Editing a minibinder against a PadR-type transcription regulator

The target is the transcription regulator PadR N-terminal domain-containing protein from Micrococcales.

Target sequence: MPSIILGMHNTSAADDLRESWESVFRQGLLTFWTFVVLDEAAGDVGAIRARVEKVTDGAYRPSEQVLYRQLRRHTDVGLVERHQEQSPHGPARNIFSLSKLGRSVLESFAYRNIRAFSDPVVQAIIERGAK

Starting minibinder: GRELKRRLARAYFEEGRRLLGERIAEAEAEFRAAEDVVEGIDPDDPEFDDIINNVAHWVYDRVIDKLGPEEEAEVEREFDAVFDAQ

In silico complex, binder last:
Amino acid sequence: MPSIILGMHNTSAADDLRESWESVFRQGLLTFWTFVVLDEAAGDVGAIRARVEKVTDGAYRPSEQVLYRQLRRHTDVGLVERHQEQSPHGPARNIFSLSKLGRSVLESFAYRNIRAFSDPVVQAIIERGAK
Amino acid sequence: GRELKRRLARAYFEEGRRLLGERIAEAEAEFRAAEDVVEGIDPDDPEFDDIINNVAHWVYDRVIDKLGPEEEAEVEREFDAVFDAQ
Repeated sequence: MPSIILGMHNTSAADDLRESWESVFRQGLLTFWTFVVLDEAAGDVGAIRARVEKVTDGAYRPSEQVLYRQLRRHTDVGLVERHQEQSPHGPARNIFSLSKLGRSVLESFAYRNIRAFSDPVVQAIIERGAK
Repeated sequence: GRELKRRLARAYFEEGRRLLGERIAEAEAEFRAAEDVVEGIDPDDPEFDDIINNVAHWVYDRVIDKLGPEEEAEVEREFDAVFDAQ
């Protein structure tokens, strides 16, 4: 969307800056949310995608292709495990689960990087942004 | 919507065959069976999206299985180009 649009929409430099920041932030956090939902239950890529969208209130809606490729990479390095289920319609479906290593990494990442967001100073900022 | 998903799956089959080259002979029956699923599934079937998506993922996996794990990064780039072109 290269052109400037006049109207009620208050697209601003602040919105542009926030969106640029969000782009970088989301790249780093998709794995976190994927592992959070896998910690709760295994699933195929479609179920994982739906649960990520639900737990994040729609903030994370990756394509199935993007998510599937990431799940394969996580499987290749041992963070995720893959199990096949037979399908009456075509090839077997892949069911992904968090490995013991993957759960350890998730817990370490959350403690080192996410725990700080519970600080009251951060929570107050979040509350002001909810308007 | 659903016809766009079917077209994407066809493009994945075409790319998979291209990437495998002569190696397609080792997987020809599997590819044809999967293609038949894509072409035969009723677009009104409640499982349409899940079945089509699963077949597309299967094509991606089969290509990597035949070419080897060292080729996965290149296969990913090639399939990204197919997805972006649709």

Nothing here was tested at the bench, so all structures and effects on binding are model predictions.

The first variant is E76S, in the binder's helix 4. The glutamate lies against target R69 and forms salt bridges with both R69 and R73. The edit is predicted to destabilize the complex severely. The model cannot place this variant reliably, so there are no new contacts to read. A short, neutral serine cannot pair with two arginines as a carboxylate does, which probably contributes.

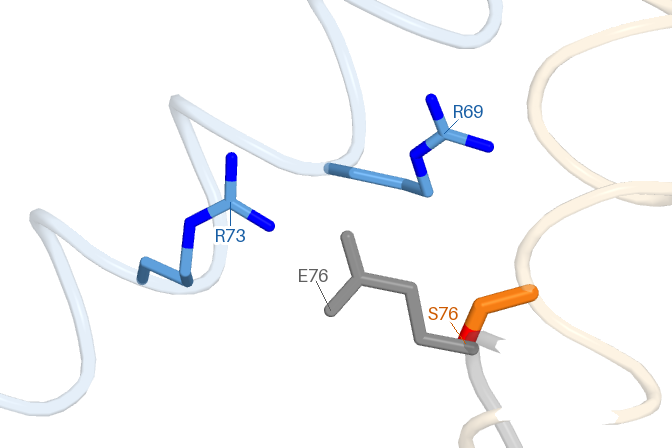
E76S overlaid on the parent's pose near target R69 and R73, with the old side chain gray, the new one orange and target residues blue. Throughout, dashed lines are the polar contacts of just the one model drawn; the discussion ignores those that don't recur across predictions.

N54K changes a helix 3 asparagine that hydrogen bonds to the backbone of target P91 and rests against target R93. Computed binding drops sharply, and no dependable binding mode emerges. Lysine likely fits the backbone contact poorly, and it would bring positive charge next to an arginine.

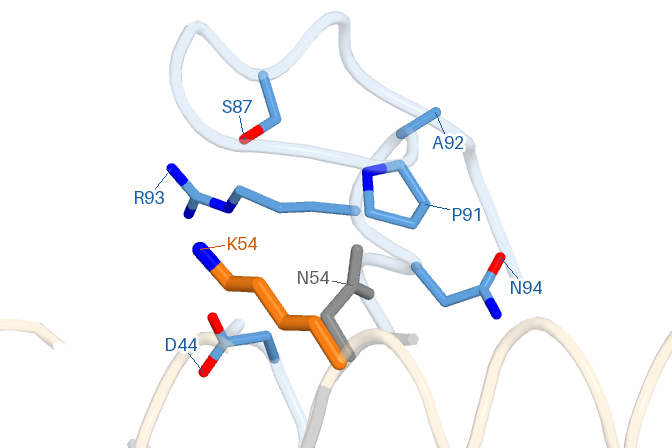
N54K with target P91, A92, R93 and N94.

Next is D61A, also in helix 3. This aspartate contacts target Y68 and R72, making a hydrogen bond to the first and a salt bridge to the second. The variant ranks far lower, with its placement uncertain. Alanine can supply neither polar interaction, the simplest reading of the loss.

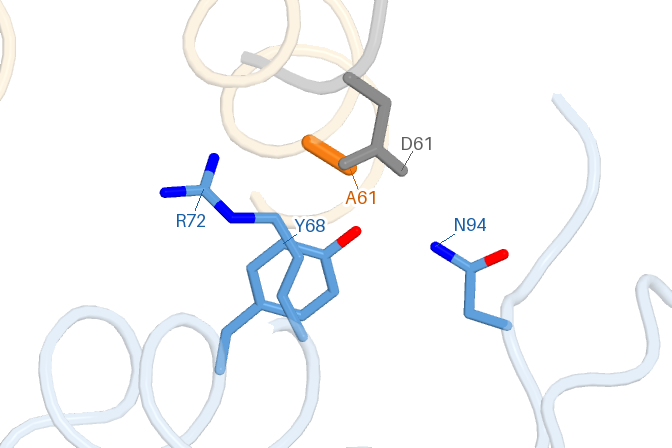
D61A with target Y68, R72 and N94.

E47H/N53H/H57I alters three helix 3 positions. E47 only grazes target H89, while N53 and H57 both hydrogen bond to target E64, and H57 also sits against target V45 and Y68. The result is a predicted loss. The binder shifts: H47 has no lasting contact, H53 keeps the bond to E64, and I57 retains only Y68. Binder D65 replaces binder E72 as a partner of target R72. Losing the histidine's varied contacts at 57 is a plausible cause, though the edits cannot be separated.

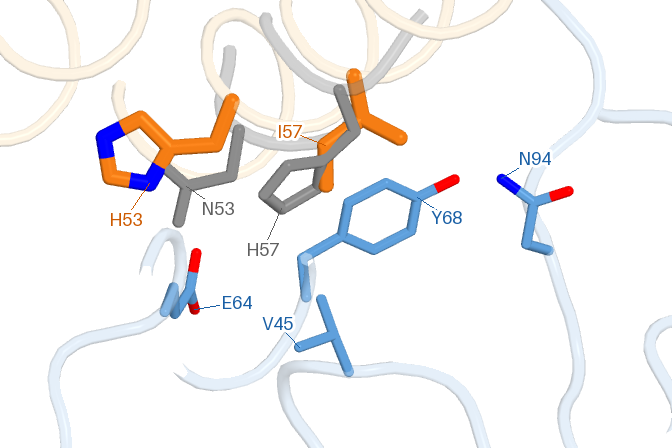
H57I and N53H with target V45, E64, Y68 and N94.

In L8D/E47I/N54K, helix 1 residue L8 starts out brushing target Q65, E47 brushes target H89, and N54 holds the target's P91 backbone. This set is predicted to be highly damaging, and the model settles on no clear arrangement. N54K caused a large loss alone, so little can be learned about its companions.

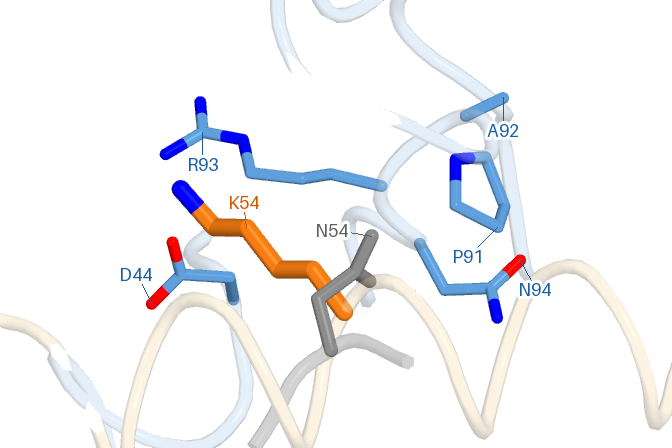
N54K overlaid on the parent's pose near target P91, A92 and R93.

I41F sits in a binder loop, where the isoleucine has no consistent contact with the target. Computed binding goes up, and this variant becomes the parent. F41 now lies against H89 in a target loop. The larger, flat ring probably reaches a histidine surface that isoleucine could not.

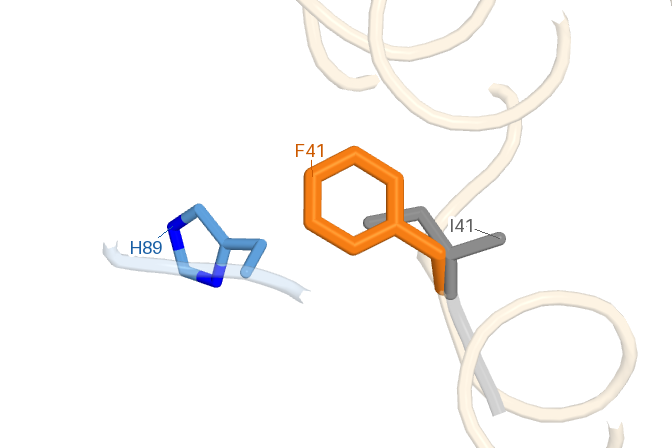
I41F with target H89.

Y12W/V55P/D80I spans three helices. Y12 lightly touches target Q65 and R69, V55 lightly touches target P91, and D80 forms a salt bridge with target R69. The predicted loss is large, with no trustworthy pose. Proline may distort helix 3, and isoleucine removes a charge partner for R69, but neither edit is tested alone.

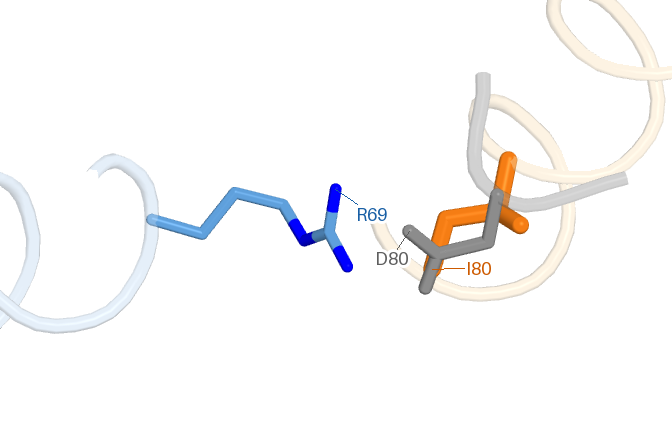
D80I overlaid on the parent's pose near target R69.

I51V/H57Q/W58F stays within helix 3. I51 rests on target H89, W58 on target P91, and H57 on target V45, E64 and Y68. The variant ranks far below the parent and cannot be positioned with confidence. All three edits remove side-chain bulk or a ring, so together they may leave too little surface against the target.

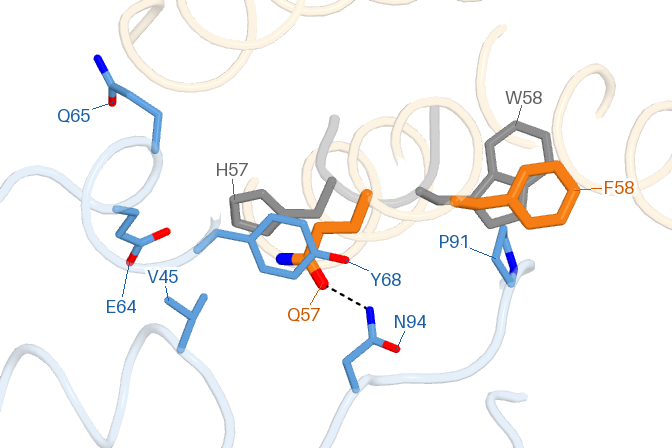
H57Q and W58F with target V45, E64, Y68 and P91.

E76D shortens the helix 4 glutamate by one carbon. In the current parent, E76 lies along target R69 and pairs with target R73. Computed binding falls steeply. Yet binder D76 keeps both contacts. Elsewhere, binder D61 loses a hydrogen bond to target N94, while binder N53, Y60 and I64 gain contacts. These changes do not explain the size of the drop.

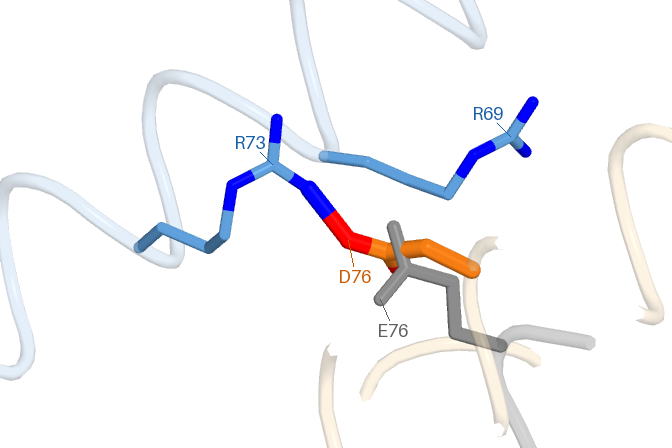
E76D with target R69 and R73.

I51V on its own trims a methyl group from the residue resting on target H89. It is predicted to stabilize the complex and is carried forward with I41F. Valine still meets H89, while binder Y60 gains contact with target Y68 and binder F83 with target S63. The smaller side chain may let the binder seat better. This also points to H57Q, W58F or the combination as the trouble in the earlier triple edit.

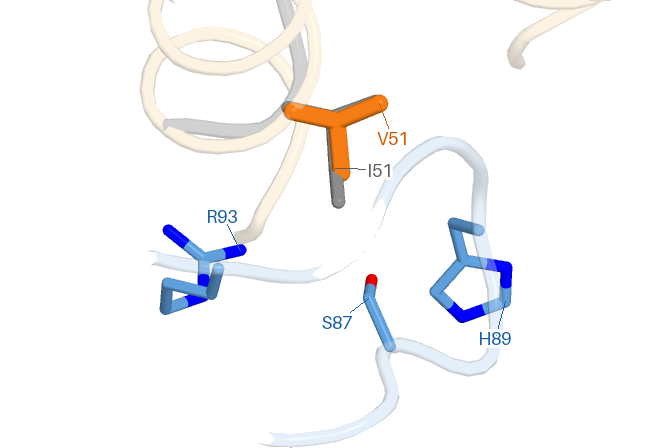
I51V with target S87, H89 and R93.

D49H replaces a helix 3 aspartate that makes no stable target contact. The edit is predicted to be very damaging, leaving the binding mode unresolved. Direct contacts offer no explanation, although an acidic residue near the start of a helix can help stabilize it.

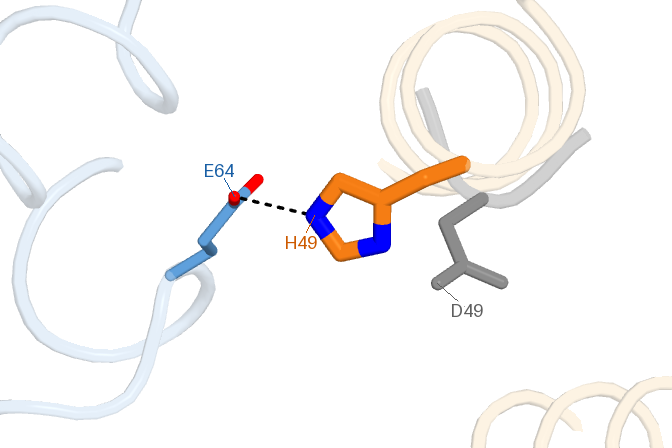
D49H with target E64.

Q86N shortens the binder's C-terminal residue, which has no regular partner on the target. The variant ranks lower. N86 finds no partner either, and binder D61 loses its close packing with target R72. How so remote an edit would cause that is unclear.

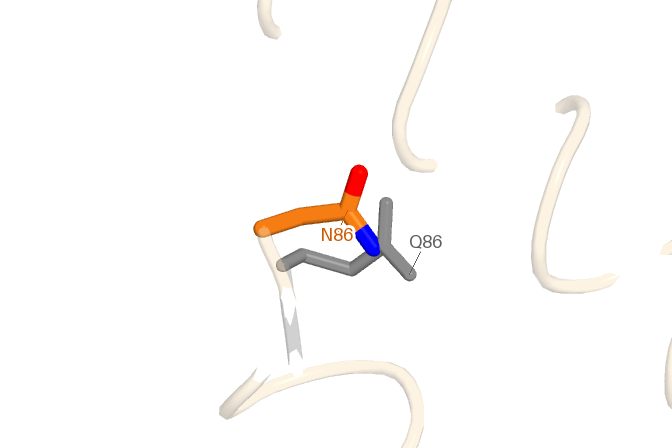
Q86N, with no target residue near enough to draw.

A56M enlarges a helix 3 alanine that has no persistent target contact. A large predicted loss follows, and the model finds no convincing placement. Methionine may crowd the binder's own helices or the adjoining interface.

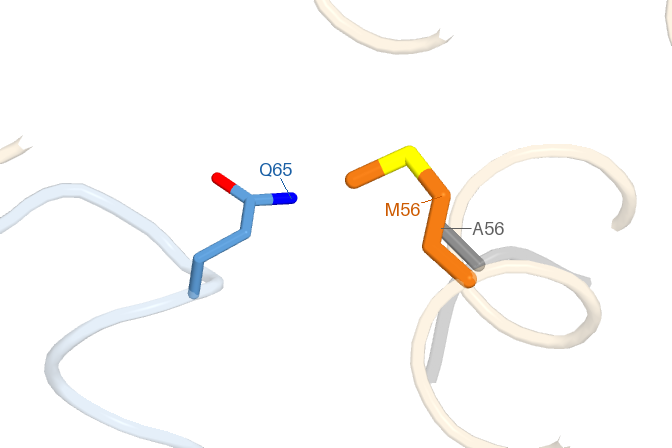
A56M with target Q65.

A33E/E76D/F83D comes next. A33, in helix 2, has no sustained target contact. In helix 4, E76 bridges target R69 and R73, and F83 lies against target S63 and Q65. The combination is predicted to be advantageous and becomes the parent. E33 stays out of contact, binder D76 touches R69 and pairs with R73, and D83 keeps Q65 while adding a salt bridge to R69. Binder Y12 and F79 also engage R69. At target R72, binder D65 takes over a salt bridge from binder E72, and binder D61 loses some packing, along with its bond to target N94. Since E76D alone was a large loss in an earlier parent, D83 may compensate at R69, but no variant isolates it.

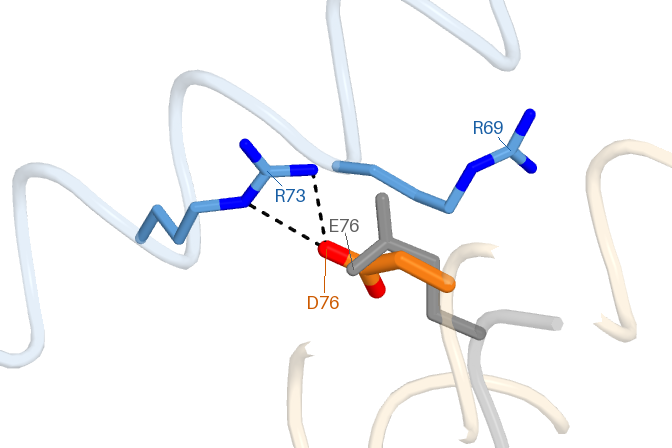
E76D with target R69 and R73.

E47D/D65K/D76H edits three acidic binder residues. E47 skims target H89, D65 pairs with target R72, and D76 touches target R69 and pairs with R73. The changes are predicted to destabilize the complex greatly, and no reliable pose results. Removing two salt bridges and pointing a lysine toward an arginine is a likely cause, though each edit's share is unknown.

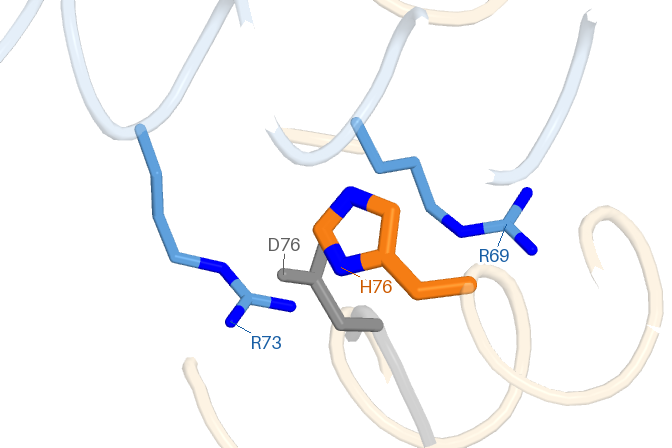
D76H overlaid on the parent's pose near target R69 and R73.

A56M/H57F/I64Q returns to helix 3. A56 has no steady partner, H57 contacts target V45, E64 and Y68 with a hydrogen bond to E64, and I64 leans on target R72. Computed binding goes down a long way. M56 still has no partner, F57 keeps all three neighbors but cannot form the hydrogen bond, and Q64 hardly reaches R72. Binder L8, Y12 and V37 also lose contacts. A56M was already a large loss alone, so the other two edits cannot be judged separately.

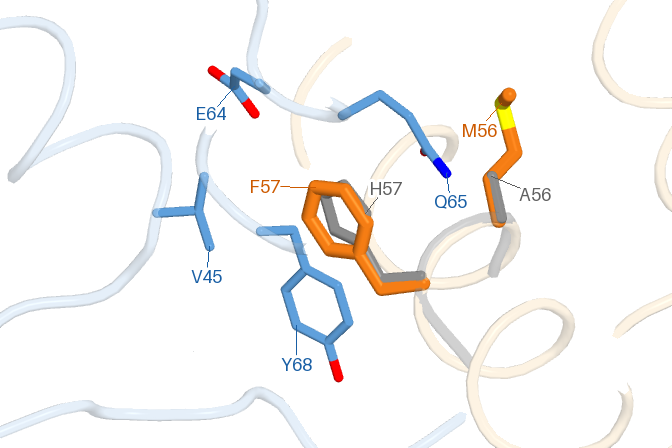
H57F and A56M with target V45, E64, Q65 and Y68.

The best design overall carries A33E/I41F/I51V/E76D/F83D. It ranks far higher than the start, and its interface is predicted with confidence.

Final minibinder: GRELKRRLARAYFEEGRRLLGERIAEAEAEFREAEDVVEGFDPDDPEFDDVINNVAHWVYDRVIDKLGPEEEAEVDREFDAVDDAQ

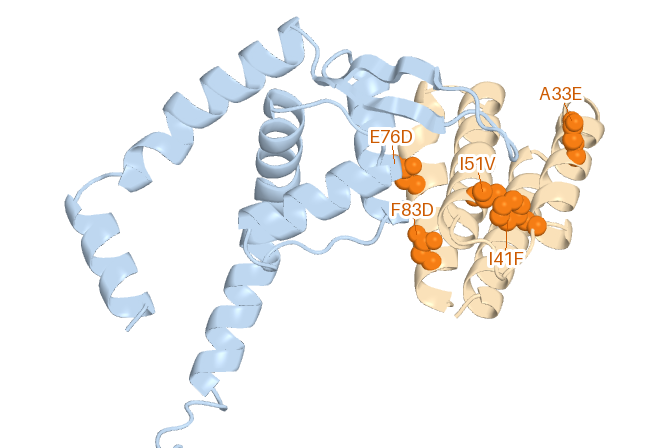
The final complex, with the target pale blue, the binder pale orange and the side chains that differ from the start shown as orange spheres.

For this target, the predictions favor acidic side chains facing its arginines: binder D61 and D65 at R72, D61 also at R82, D76 at R73, and D80 and D83 at R69. Binder Y12, Y60, I64 and F79 add contacts around R69 and R72. Position 76 favors an acid, but length matters too, and aspartate comes out ahead only alongside other edits.

The target's H89 to P91 loop favors nonpolar cover from binder V37, F41, V51, V55 and W58, with an aromatic ring at 41, a compact residue at 51, and N54 bonding to the loop's backbone. At target E64, the favored design keeps the hydrogen-bonding N53 and H57, although their roles were probed only in combinations.

The predictions argue against removing acids that face the arginines, putting lysine at 54, or adding bulk at 56. Positions without target contacts also need care, since single edits at 49 and 86 both lower computed binding.